Side chains at the interface of a minibinder and an archaeal phosphatase

The target is glyceraldehyde 3-phosphate phosphatase from the DPANN group, possibly one domain of it: MIKAIIFDLDNTIVDFWKMKTMSIEAAVSAMIDAGLQMNHAEATAKLFRIYKVLGYEYYQIFEEFLKKEIGKIDYKMLANAIVAYRRVRDSFLEPYPGVLRTLLELKQKGLKLGILTDASRLNAWIRLTTMKLDDFFDVVVTFDDTKRIKPHKFTFDKVLKELKVEASEVLMVGDNIDRDILGASKLGMKTCFAKYGHDSNNLKTKNKIKADYDILRFEDILTLI

The starting design is an 89-residue minibinder: SESLTDEEKAEVLEKLKEVLAQKGLAGPEFSNEARDLSQSDDLDGMASLARRIAEAAGMELDAEFVEILTAGFGFTDEEKDLIRRLLAQ

Here is the predicted structure of the unmutated complex.
Amino acid sequence: MIKAIIFDLDNTIVDFWKMKTMSIEAAVSAMIDAGLQMNHAEATAKLFRIYKVLGYEYYQIFEEFLKKEIGKIDYKMLANAIVAYRRVRDSFLEPYPGVLRTLLELKQKGLKLGILTDASRLNAWIRLTTMKLDDFFDVVVTFDDTKRIKPHKFTFDKVLKELKVEASEVLMVGDNIDRDILGASKLGMKTCFAKYGHDSNNLKTKNKIKADYDILRFEDILTLI
Amino acid sequence: SESLTDEEKAEVLEKLKEVLAQKGLAGPEFSNEARDLSQSDDLDGMASLARRIAEAAGMELDAEFVEILTAGFGFTDEEKDLIRRLLAQ
């Protein structure tokens, strides 16, 4: 019997890739308007290349880009990038349709709700708070709680321990086959592939494992419990 | 010659461990491996990881890549060059 549901955050509850892409594109436009001598597509590609090396949450992304490309941190360009990024980021930090209502119904059914995310503690809580979901989860496990990312066993063990449930009592919901589904399946959890988060971001999958369930909308979780 | 002395290798090893221990380094697919390597003395493994990060980023394993990889650590140009030479072996 399922007693708890564990969710990935990014691309399961919120469209992280869309938020990141739109935010970076806005920052690039702002830097060009502030005097950056570079084609928009080129600048965008260079920023994502830095992210590929340092991770998509690297907080000094614009400083690093400017040092590399123009030899210094131009603070007019930097400030314009940060302001534009934050404005657009906040506009796209909205949960997928149906998330809030579904979480309310799951809580009303007495289920424990957890987050297991590879995001940093601060960024995870900023996203939850911006979306007004900061009171919905009994447990939030972030990268800073384990220093590991999914599918590493320790990340799943941590959230199971804090929820005080056995793996067999859990439904894991995530958009990433190689991390969420593989990791949860190896521990004997029931697995739910959030196809809407995977398909919209065109993610490449290395493993051929199949989840126990596929959903096209977040609220479809209610049909599985 | 581009060969490194045992002392240079030992100094670079500790610098590489610091880099690999950084949260979020190498993107999600490399993060666990980077952490494991930061707890080891496996320079060949570190070089292999760096090549795969560079390939994933569409970059060559050169001075530019090392500059990005070591961002925020305050290493000297000489230290960065030692890192580049070690990783190129």
């Amino acid at each position: 019997m399922i007693k708890a549901i564990i969710f990935d955050l990014d691309n399961t509850i919120v469209d992280f890739w869309k938020m990141k892409t739109m935010s970076i594109e806005a920052a690039v436009s702002a830097m060009i308007d502030a005097g950056l001598q570079m084609n928009h597509a080129e600048a965008t590609a260079k920023l994502f290349r830095i992210y590929k090396v340092l991770g998509y949450e690297y907080y000094q992304i614009f400083e690093e880009f400017l040092k590399k490309e123009i030899g210094k941190i131009d603070y007019k360009m930097l400030a314009n990038a940060i302001v534009a990024y934050r404005r657009v980021r906040d506009s796209f930090l909205e949960p997928y349709p149906g998330v809030l209502r579904t979480l309310l119904e799951l809580k009303q059914k007495g289920l424990k709700l957890g987050i297991l995310t590879d995001a940093s503690r601060l960024n995870a809580w900023i996203r939850l708070t911006t979306m007004k979901l900061d009171d919905f989860f009994d447990v939030v496990v972030t990268f800073d709680d384990t220093k590991r990312i999914k599918p590493h066993k320790f990340t799943f063990d941590k959230v199971l321990k804090e929820l005080k449930v056995e793996a067999s009592e859990v439904l894991m919901v995530g958009d990433n086959i190689d991390r969420d589904i593989l990791g949860a399946s190896k521990l004997g959890m029931k697995t739910c592939f959030a196809k809407y988060g995977h398909d919209s971001n065109n993610l490449k999958t290395k493993n051929k494992i199949k989840a126990d369930y596929d959903i096209l909308r977040f609220e479809d979780i209610l049909t599985l419990i | 010659s581009e060969s490194l002395t045992d002392e240079e290798k030992a100094e670079v090893l500790e610098k590489l461990k610091e880099v690999l221990a950084q949260k979020g380094l190498a993107g999600p697919e490399f993060s666990n491996e980077a952490r494991d390597l930061s707890q080891s003395d496996d320079l060949d493994g570190m070089a292999s990881l760096a090549r795969r990060i560079a390939e994933a980023a569409g970059m060559e394993l050169d001075a530019e890549f090392v500059e990005i990889l070591t961002a925020g650590f305050g290493f000297t140009d000489e230290e960065k060059d030692l890192i580049r030479r070690l990783l190129a072996q």

The site combines a hydrophobic helical patch (I50, V53, L54), bordered by R49, K52, E64 and K68, with a loop carrying K147, R148, I149 and H152. F143 and R179 also contribute. The binder initially meets the patch mainly with helices 3 and 4, and the loop with helix 2. Every structure and binding outcome here comes from computation, with no experiment behind it.

Step 1 substitutes G to T at position 58 and E to R at position 64. The modelled interface deteriorates sharply, and the binder has no reliable placement. Its loop residue G58 had no lasting target contact, but its E64, in helix 4, formed a salt bridge with target K68. Arginine would turn that attraction into repulsion, although losing a flexible glycine could also matter. The starting design remains the running best.

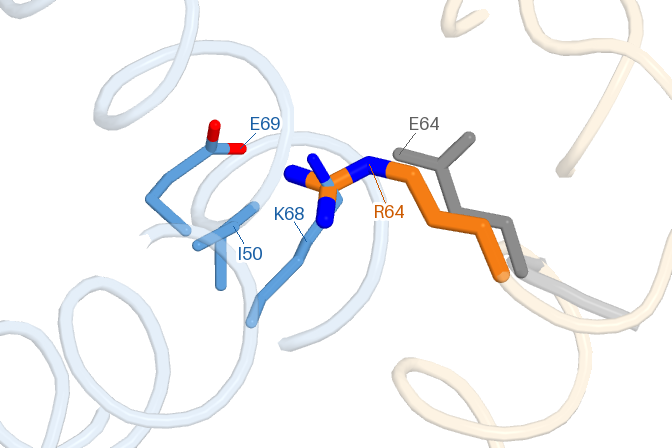
E to R at position 64, overlaid on the earlier pose near target I50, K68 and E69, with the old side chain gray, the new one orange and target residues blue. Dashes in these pictures mark polar contacts in a single prediction; the discussion ignores those that don't recur across predictions.

Step 2 substitutes P to Q at position 28, R to Y at position 35 and I to T at position 68. Together they are predicted to strengthen binding. Binder loop residue 28 moves from target R179 to G55. In helix 2, tyrosine lies against target K147 and R148 as arginine did, without the positive charge, which plausibly relieves repulsion. In helix 4, the smaller threonine keeps target I50 and V53 but loses L54 and K68. All three substitutions are carried forward.

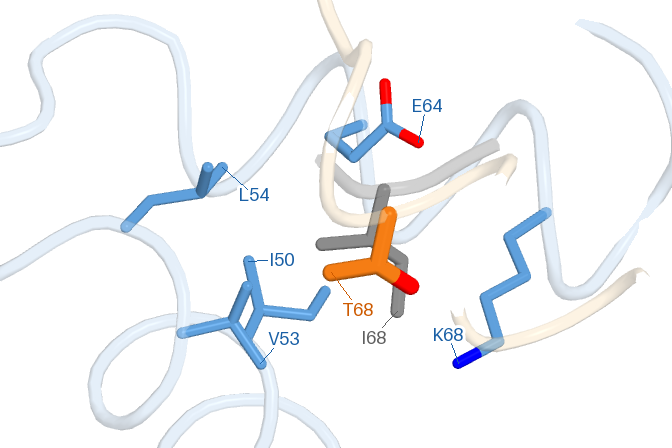
I to T at position 68, with target I50, V53, L54, E64 and K68.

Step 3 substitutes L to E at position 25, N to D at position 32 and Y to R at position 35. Affinity is expected to fall steeply, and no credible complex emerges. Binder L25 only grazed target F143, whereas binder N32 hydrogen-bonded to the backbone of target I149. Aspartate lacks the amide's donor group, and arginine restores a positive charge beside target R148. Either could contribute, and the set is dropped.

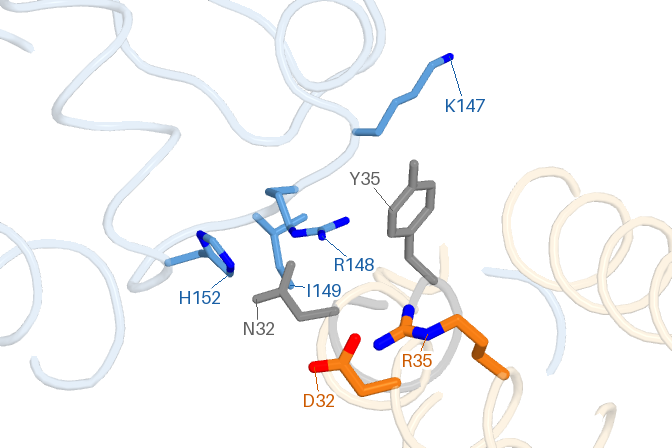
N to D at position 32 and Y to R at position 35, overlaid on the earlier pose beside target K147, R148, I149 and H152.

Step 4 substitutes Y to R at position 35 and T to I at position 68. The pair is predicted to be very damaging, leaving the binding geometry uncertain. Binder Y35 had rested on target K147 and R148, and binder T68 on target I50 and V53. Charge repulsion at 35 is a suspect, but only a partial explanation, since the starting design docks with both restored residues. Neither reversal is kept.

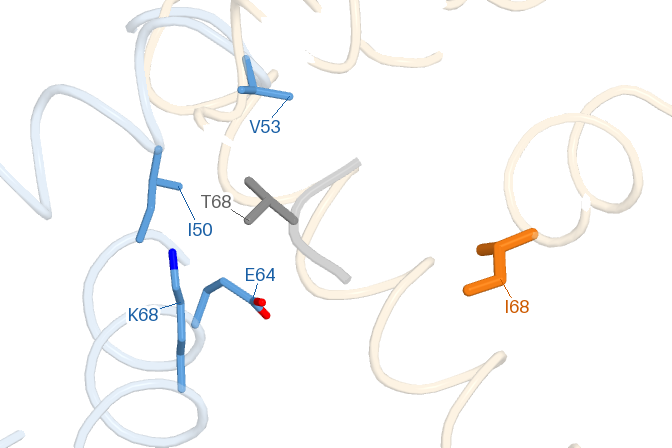
T to I at position 68, overlaid on the earlier pose among target I50, V53, E64 and K68.

Step 5 substitutes A to T at position 26 and G to V at position 72. The modelled interaction gets much weaker, with no dependable pose. Binder A26, in helix 1, skimmed target E57 and F143, while the binder's loop residue G72 skimmed target Y58. Both replacements branch close to the backbone and may crowd the interface or restrict the chain. The running best stands.

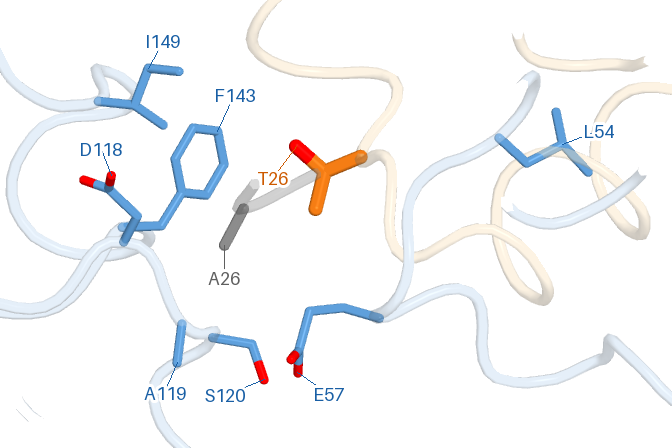
A to T at position 26, overlaid on the earlier pose near target L54, E57, F143 and I149.

Step 6 substitutes Q to R at position 22 and T to I at position 68. The modelled interface improves. In binder helix 1, arginine reaches target L54, where glutamine had no persistent contact. Isoleucine again spans target I50, V53, L54 and K68, a natural fit for a largely nonpolar surface. Its presence here suggests that it was not the sole trouble in step 4, though R22 shares any credit. This becomes the running best.

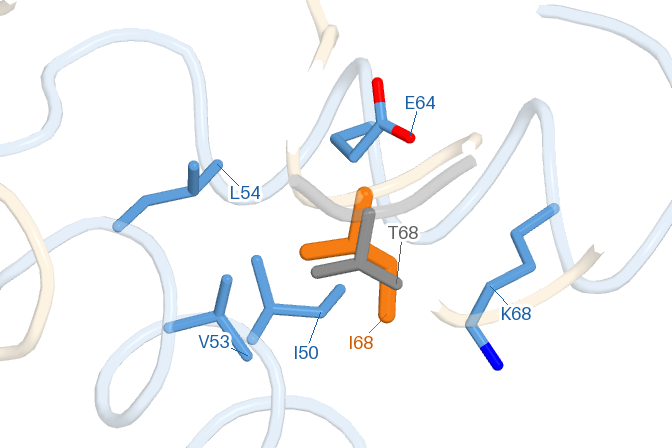
T to I at position 68, facing target I50, V53, L54, E64 and K68.

Step 7 substitutes Q to M at position 28 and M to H at position 59. These are predicted to weaken binding greatly, and the model cannot place the binder with confidence. In the running best, Q28 hydrogen-bonds to target R179, a role methionine fills poorly. Binder M59, in a loop, lies along target R49, and a rigid histidine ring may follow that side chain less well. Both substitutions are discarded.

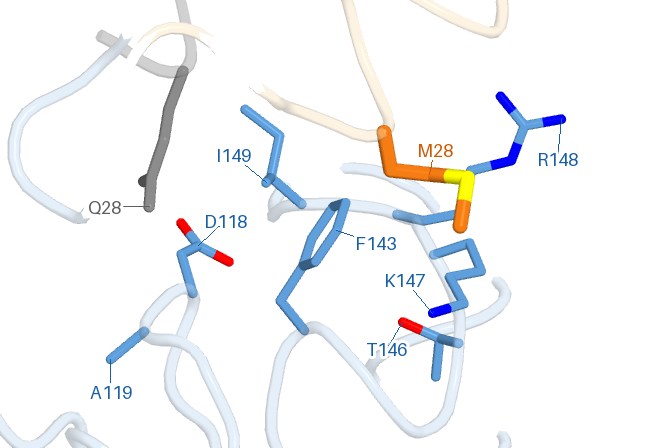
Q to M at position 28, overlaid on the earlier pose near target D118, F143, R148 and I149.

Step 8 substitutes Q to N at position 28 and A to I at position 57. A large loss of affinity is expected. The shorter asparagine gives up the hydrogen bond to target R179 and only brushes I149. In binder helix 3, residue 57 extends its contact from target K52 to V53 as well, while binder I53 loses target V53. The added bulk may simply displace a neighbour. Nothing is carried forward.

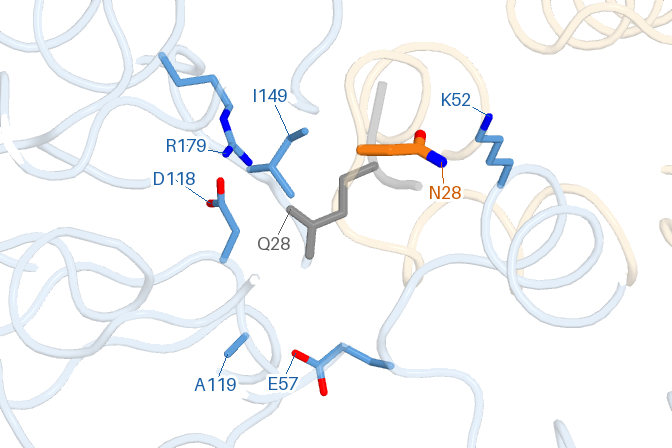
Q to N at position 28, with target K52, E57, I149 and R179.

Step 9 substitutes A to V at position 26, S to N at position 31 and A to L at position 57. The modelled interface deteriorates markedly. Binder residue 26 keeps its backbone hydrogen bond with target V53, and residue 31 stays against target I149. Leucine touches target K52 and V53, and again binder I53 loses target V53, which supports the crowding interpretation. Binder I68 also leaves target K68. New contacts from binder K23, G24 and M59 apparently do not compensate, and the set is dropped.

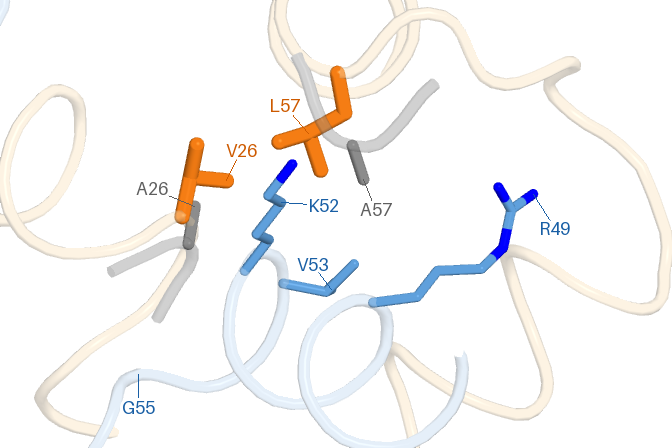
A to L at position 57 and A to V at position 26, beside target R49, K52, V53 and G55.

Step 10 substitutes Q to M at position 28, E to D at position 64 and G to L at position 72. Predicted binding is far weaker, without a trustworthy pose. Methionine again removes the amide that bonded to target R179. Aspartate keeps the charge but may fall short of target K68, and leucine adds bulk where glycine just reached target Y58. These effects cannot be separated, and the running best is unchanged.

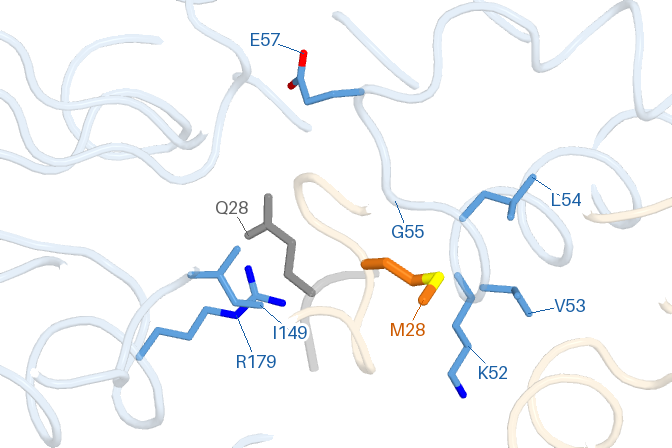
Q to M at position 28, with target V53, L54, G55, I149 and R179.

Step 11 substitutes K to N at position 23, N to E at position 32 and A to K at position 71. The combination is expected to reduce affinity severely. Binder residue 23 loses its packing on target F143 and its salt bridge with D144. Residue 32 loses its hydrogen bonds to target R148 and I149 and its contact with H152. The new lysine, in a binder loop, touches target Y58 and pairs with target E64, but sits near the positive K67. The pose shifts, separating binder M59 from target R49 and binder I68 from target K68. None is retained.

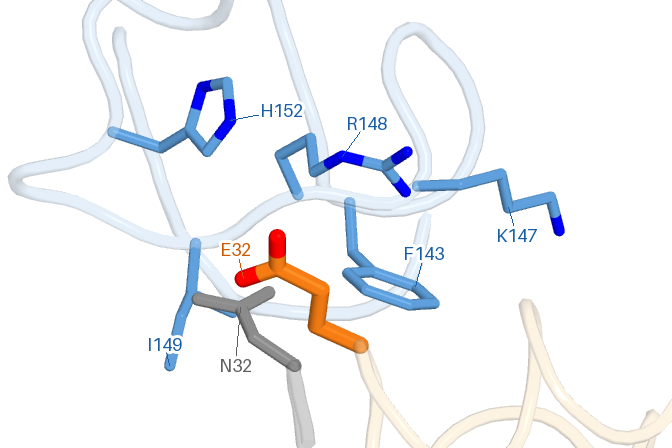
N to E at position 32, beside target F143, K147, R148, I149 and H152.

Step 12 substitutes R to L at position 22 and A to P at position 26. The modelled interaction gets weaker. Leucine loses arginine's contact with target L54. Proline rests against target E57 and F143, but the backbone hydrogen bond with V53 disappears, consistent with proline's rigid ring and missing backbone NH. Binder Q28 gains a hydrogen bond to the backbone of target K52, apparently too little in exchange. The running best holds.

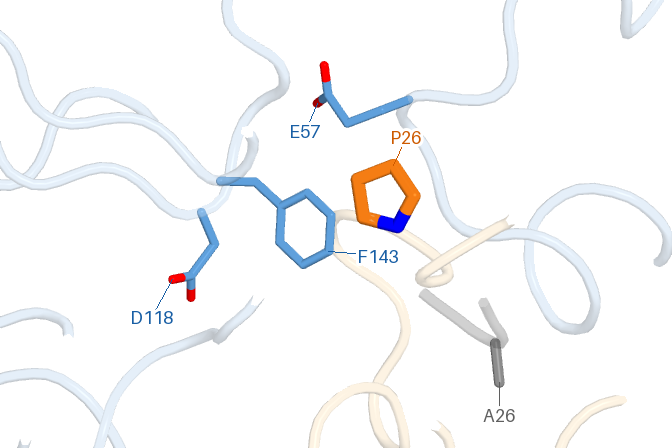
A to P at position 26 near target E57, D118 and F143, with the old binder overlaid on the new pose.

Step 13 substitutes Q to N at position 28 and D to E at position 36. The pair is predicted to be highly damaging. Asparagine again loses the hydrogen bond to target R179. In binder helix 2, glutamate fails to keep aspartate's salt bridge with target R148, and the pose shifts. Preserving a charge evidently need not preserve its geometry. Both are set aside.

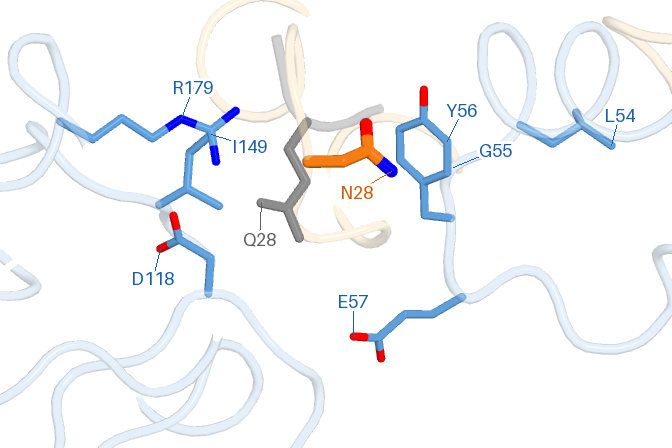
Q to N at position 28, among target L54, G55, I149 and R179.

Step 14 substitutes L to E at position 25 and Q to D at position 28. This is expected to enhance affinity. Binder residue 25 trades faint contacts with target V53 and L54 for faint ones with F143 and K147. Aspartate loses the hydrogen bond to target R179 and only skims L54, G55, I149 and R179, as asparagine did in step 13. The contacts therefore do not explain the gain, and that hydrogen bond is dispensable here. Longer-range attraction between the new acids and the target's basic residues is one possibility. Both enter the running best.

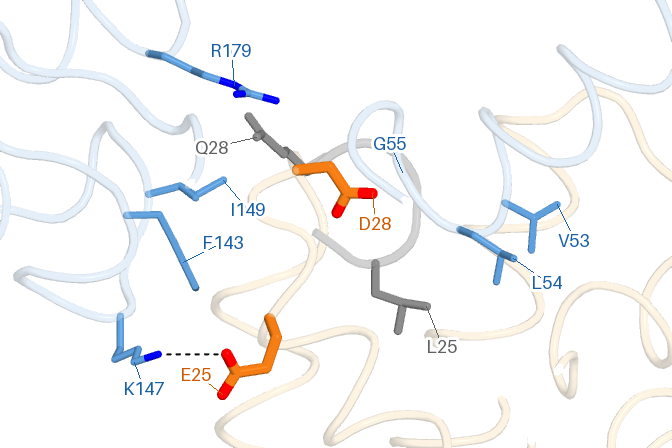
Q to D at position 28 and L to E at position 25, near target L54, F143, K147, I149 and R179.

Step 15 substitutes A to Y at position 26 and A to R at position 71. The modelled interface deteriorates substantially. Tyrosine settles on target L54 and Y58, where alanine made only light contact with L54 and E57. Arginine forms a salt bridge with target E64 but approaches K67. Meanwhile binder E64, I68 and L69 lose target R49, K68 and V53 respectively, suggesting that the larger side chains dislodge helix 4. Neither is kept.

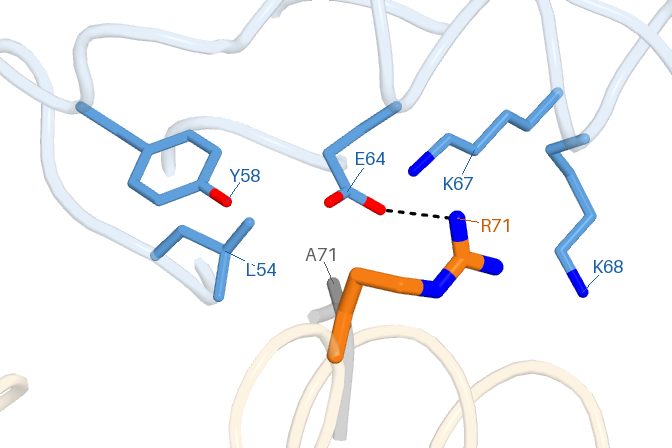
A to R at position 71, with target L54, Y58, E64, K67 and K68.

Step 16 substitutes E to W at position 64 and F to Y at position 65. These are predicted to weaken binding. Tryptophan contacts target I50 and K68 but forfeits glutamate's salt bridges with R49 and K68. Tyrosine stays on target V53, while binder I68 and L69 again lose target K68 and V53. New polar contacts from binder K23, G27 and E29 seem insufficient, and the pair is dropped.

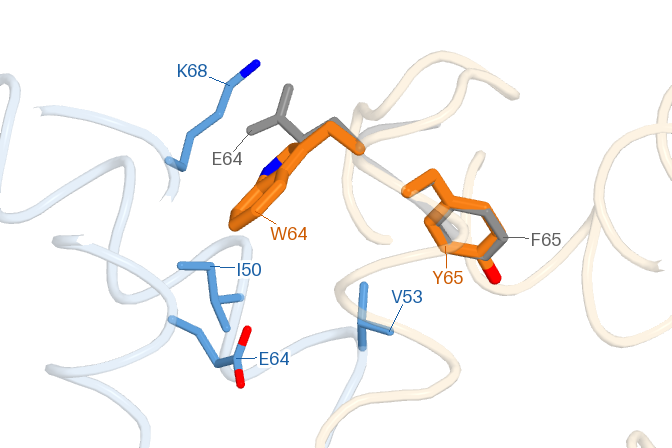
E to W at position 64 and F to Y at position 65 near target I50, V53, E64 and K68, with the old binder overlaid on the new pose.

Step 17 substitutes E to R at position 14 and A to S at position 56. Both are predicted to be tolerated, with essentially no change in binding. Binder residue 14, in helix 1, has no stable target contact with either charge, and serine in helix 3 only just reaches target K52. Their peripheral location probably explains this, and the running best stays.

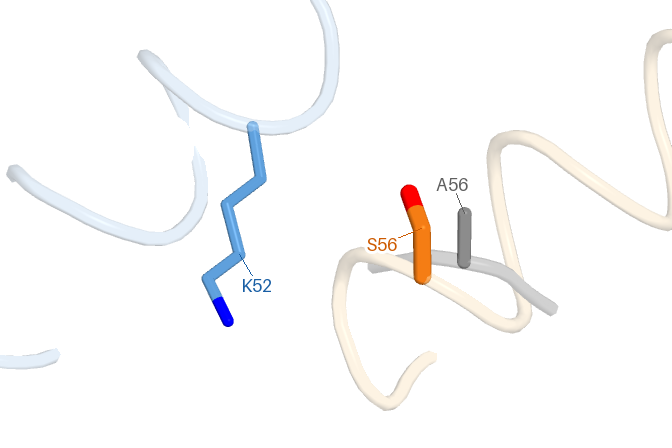
A to S at position 56, beside target K52.

The best design overall comes from step 14 and carries R22, E25, D28 and Y35 as its differences from the start. It is predicted to bind far more strongly than the starting design, with a confidently modelled interface.

Its sequence is: SESLTDEEKAEVLEKLKEVLARKGEAGDEFSNEAYDLSQSDDLDGMASLARRIAEAAGMELDAEFVEILTAGFGFTDEEKDLIRRLLAQ

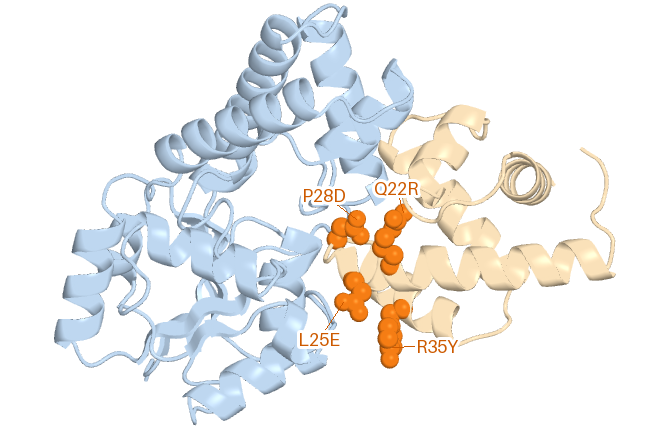
The final complex, with the target pale blue, the binder pale orange and side chains that differ from the start as orange spheres.

The predictions favor a hydrophobic cluster of binder I53, F65, I68 and L69 around target V53, with I68 also covering target I50, L54 and K68. Beside it, they favor binder M59 against target R49 and a glutamate at 64 that pairs with target R49 and K68, while binder K23 hydrogen-bonds to the backbone of target V53. At the target's R148 and I149, they favor a small serine at binder position 31, a hydrogen-bonding asparagine at 32 and a short acid at 36.

They also lean toward arginine at 22, acids at 25 and 28, and uncharged tyrosine at 35, although none of these makes a firm contact in the final model. They disfavor enlarging binder positions 26, 57, 71 and 72, placing positive charge at 35 or 64, and trading existing salt bridges or helix 4 packing for new peripheral contacts. Because the substitutions arrive in groups, each single-position preference remains an inference.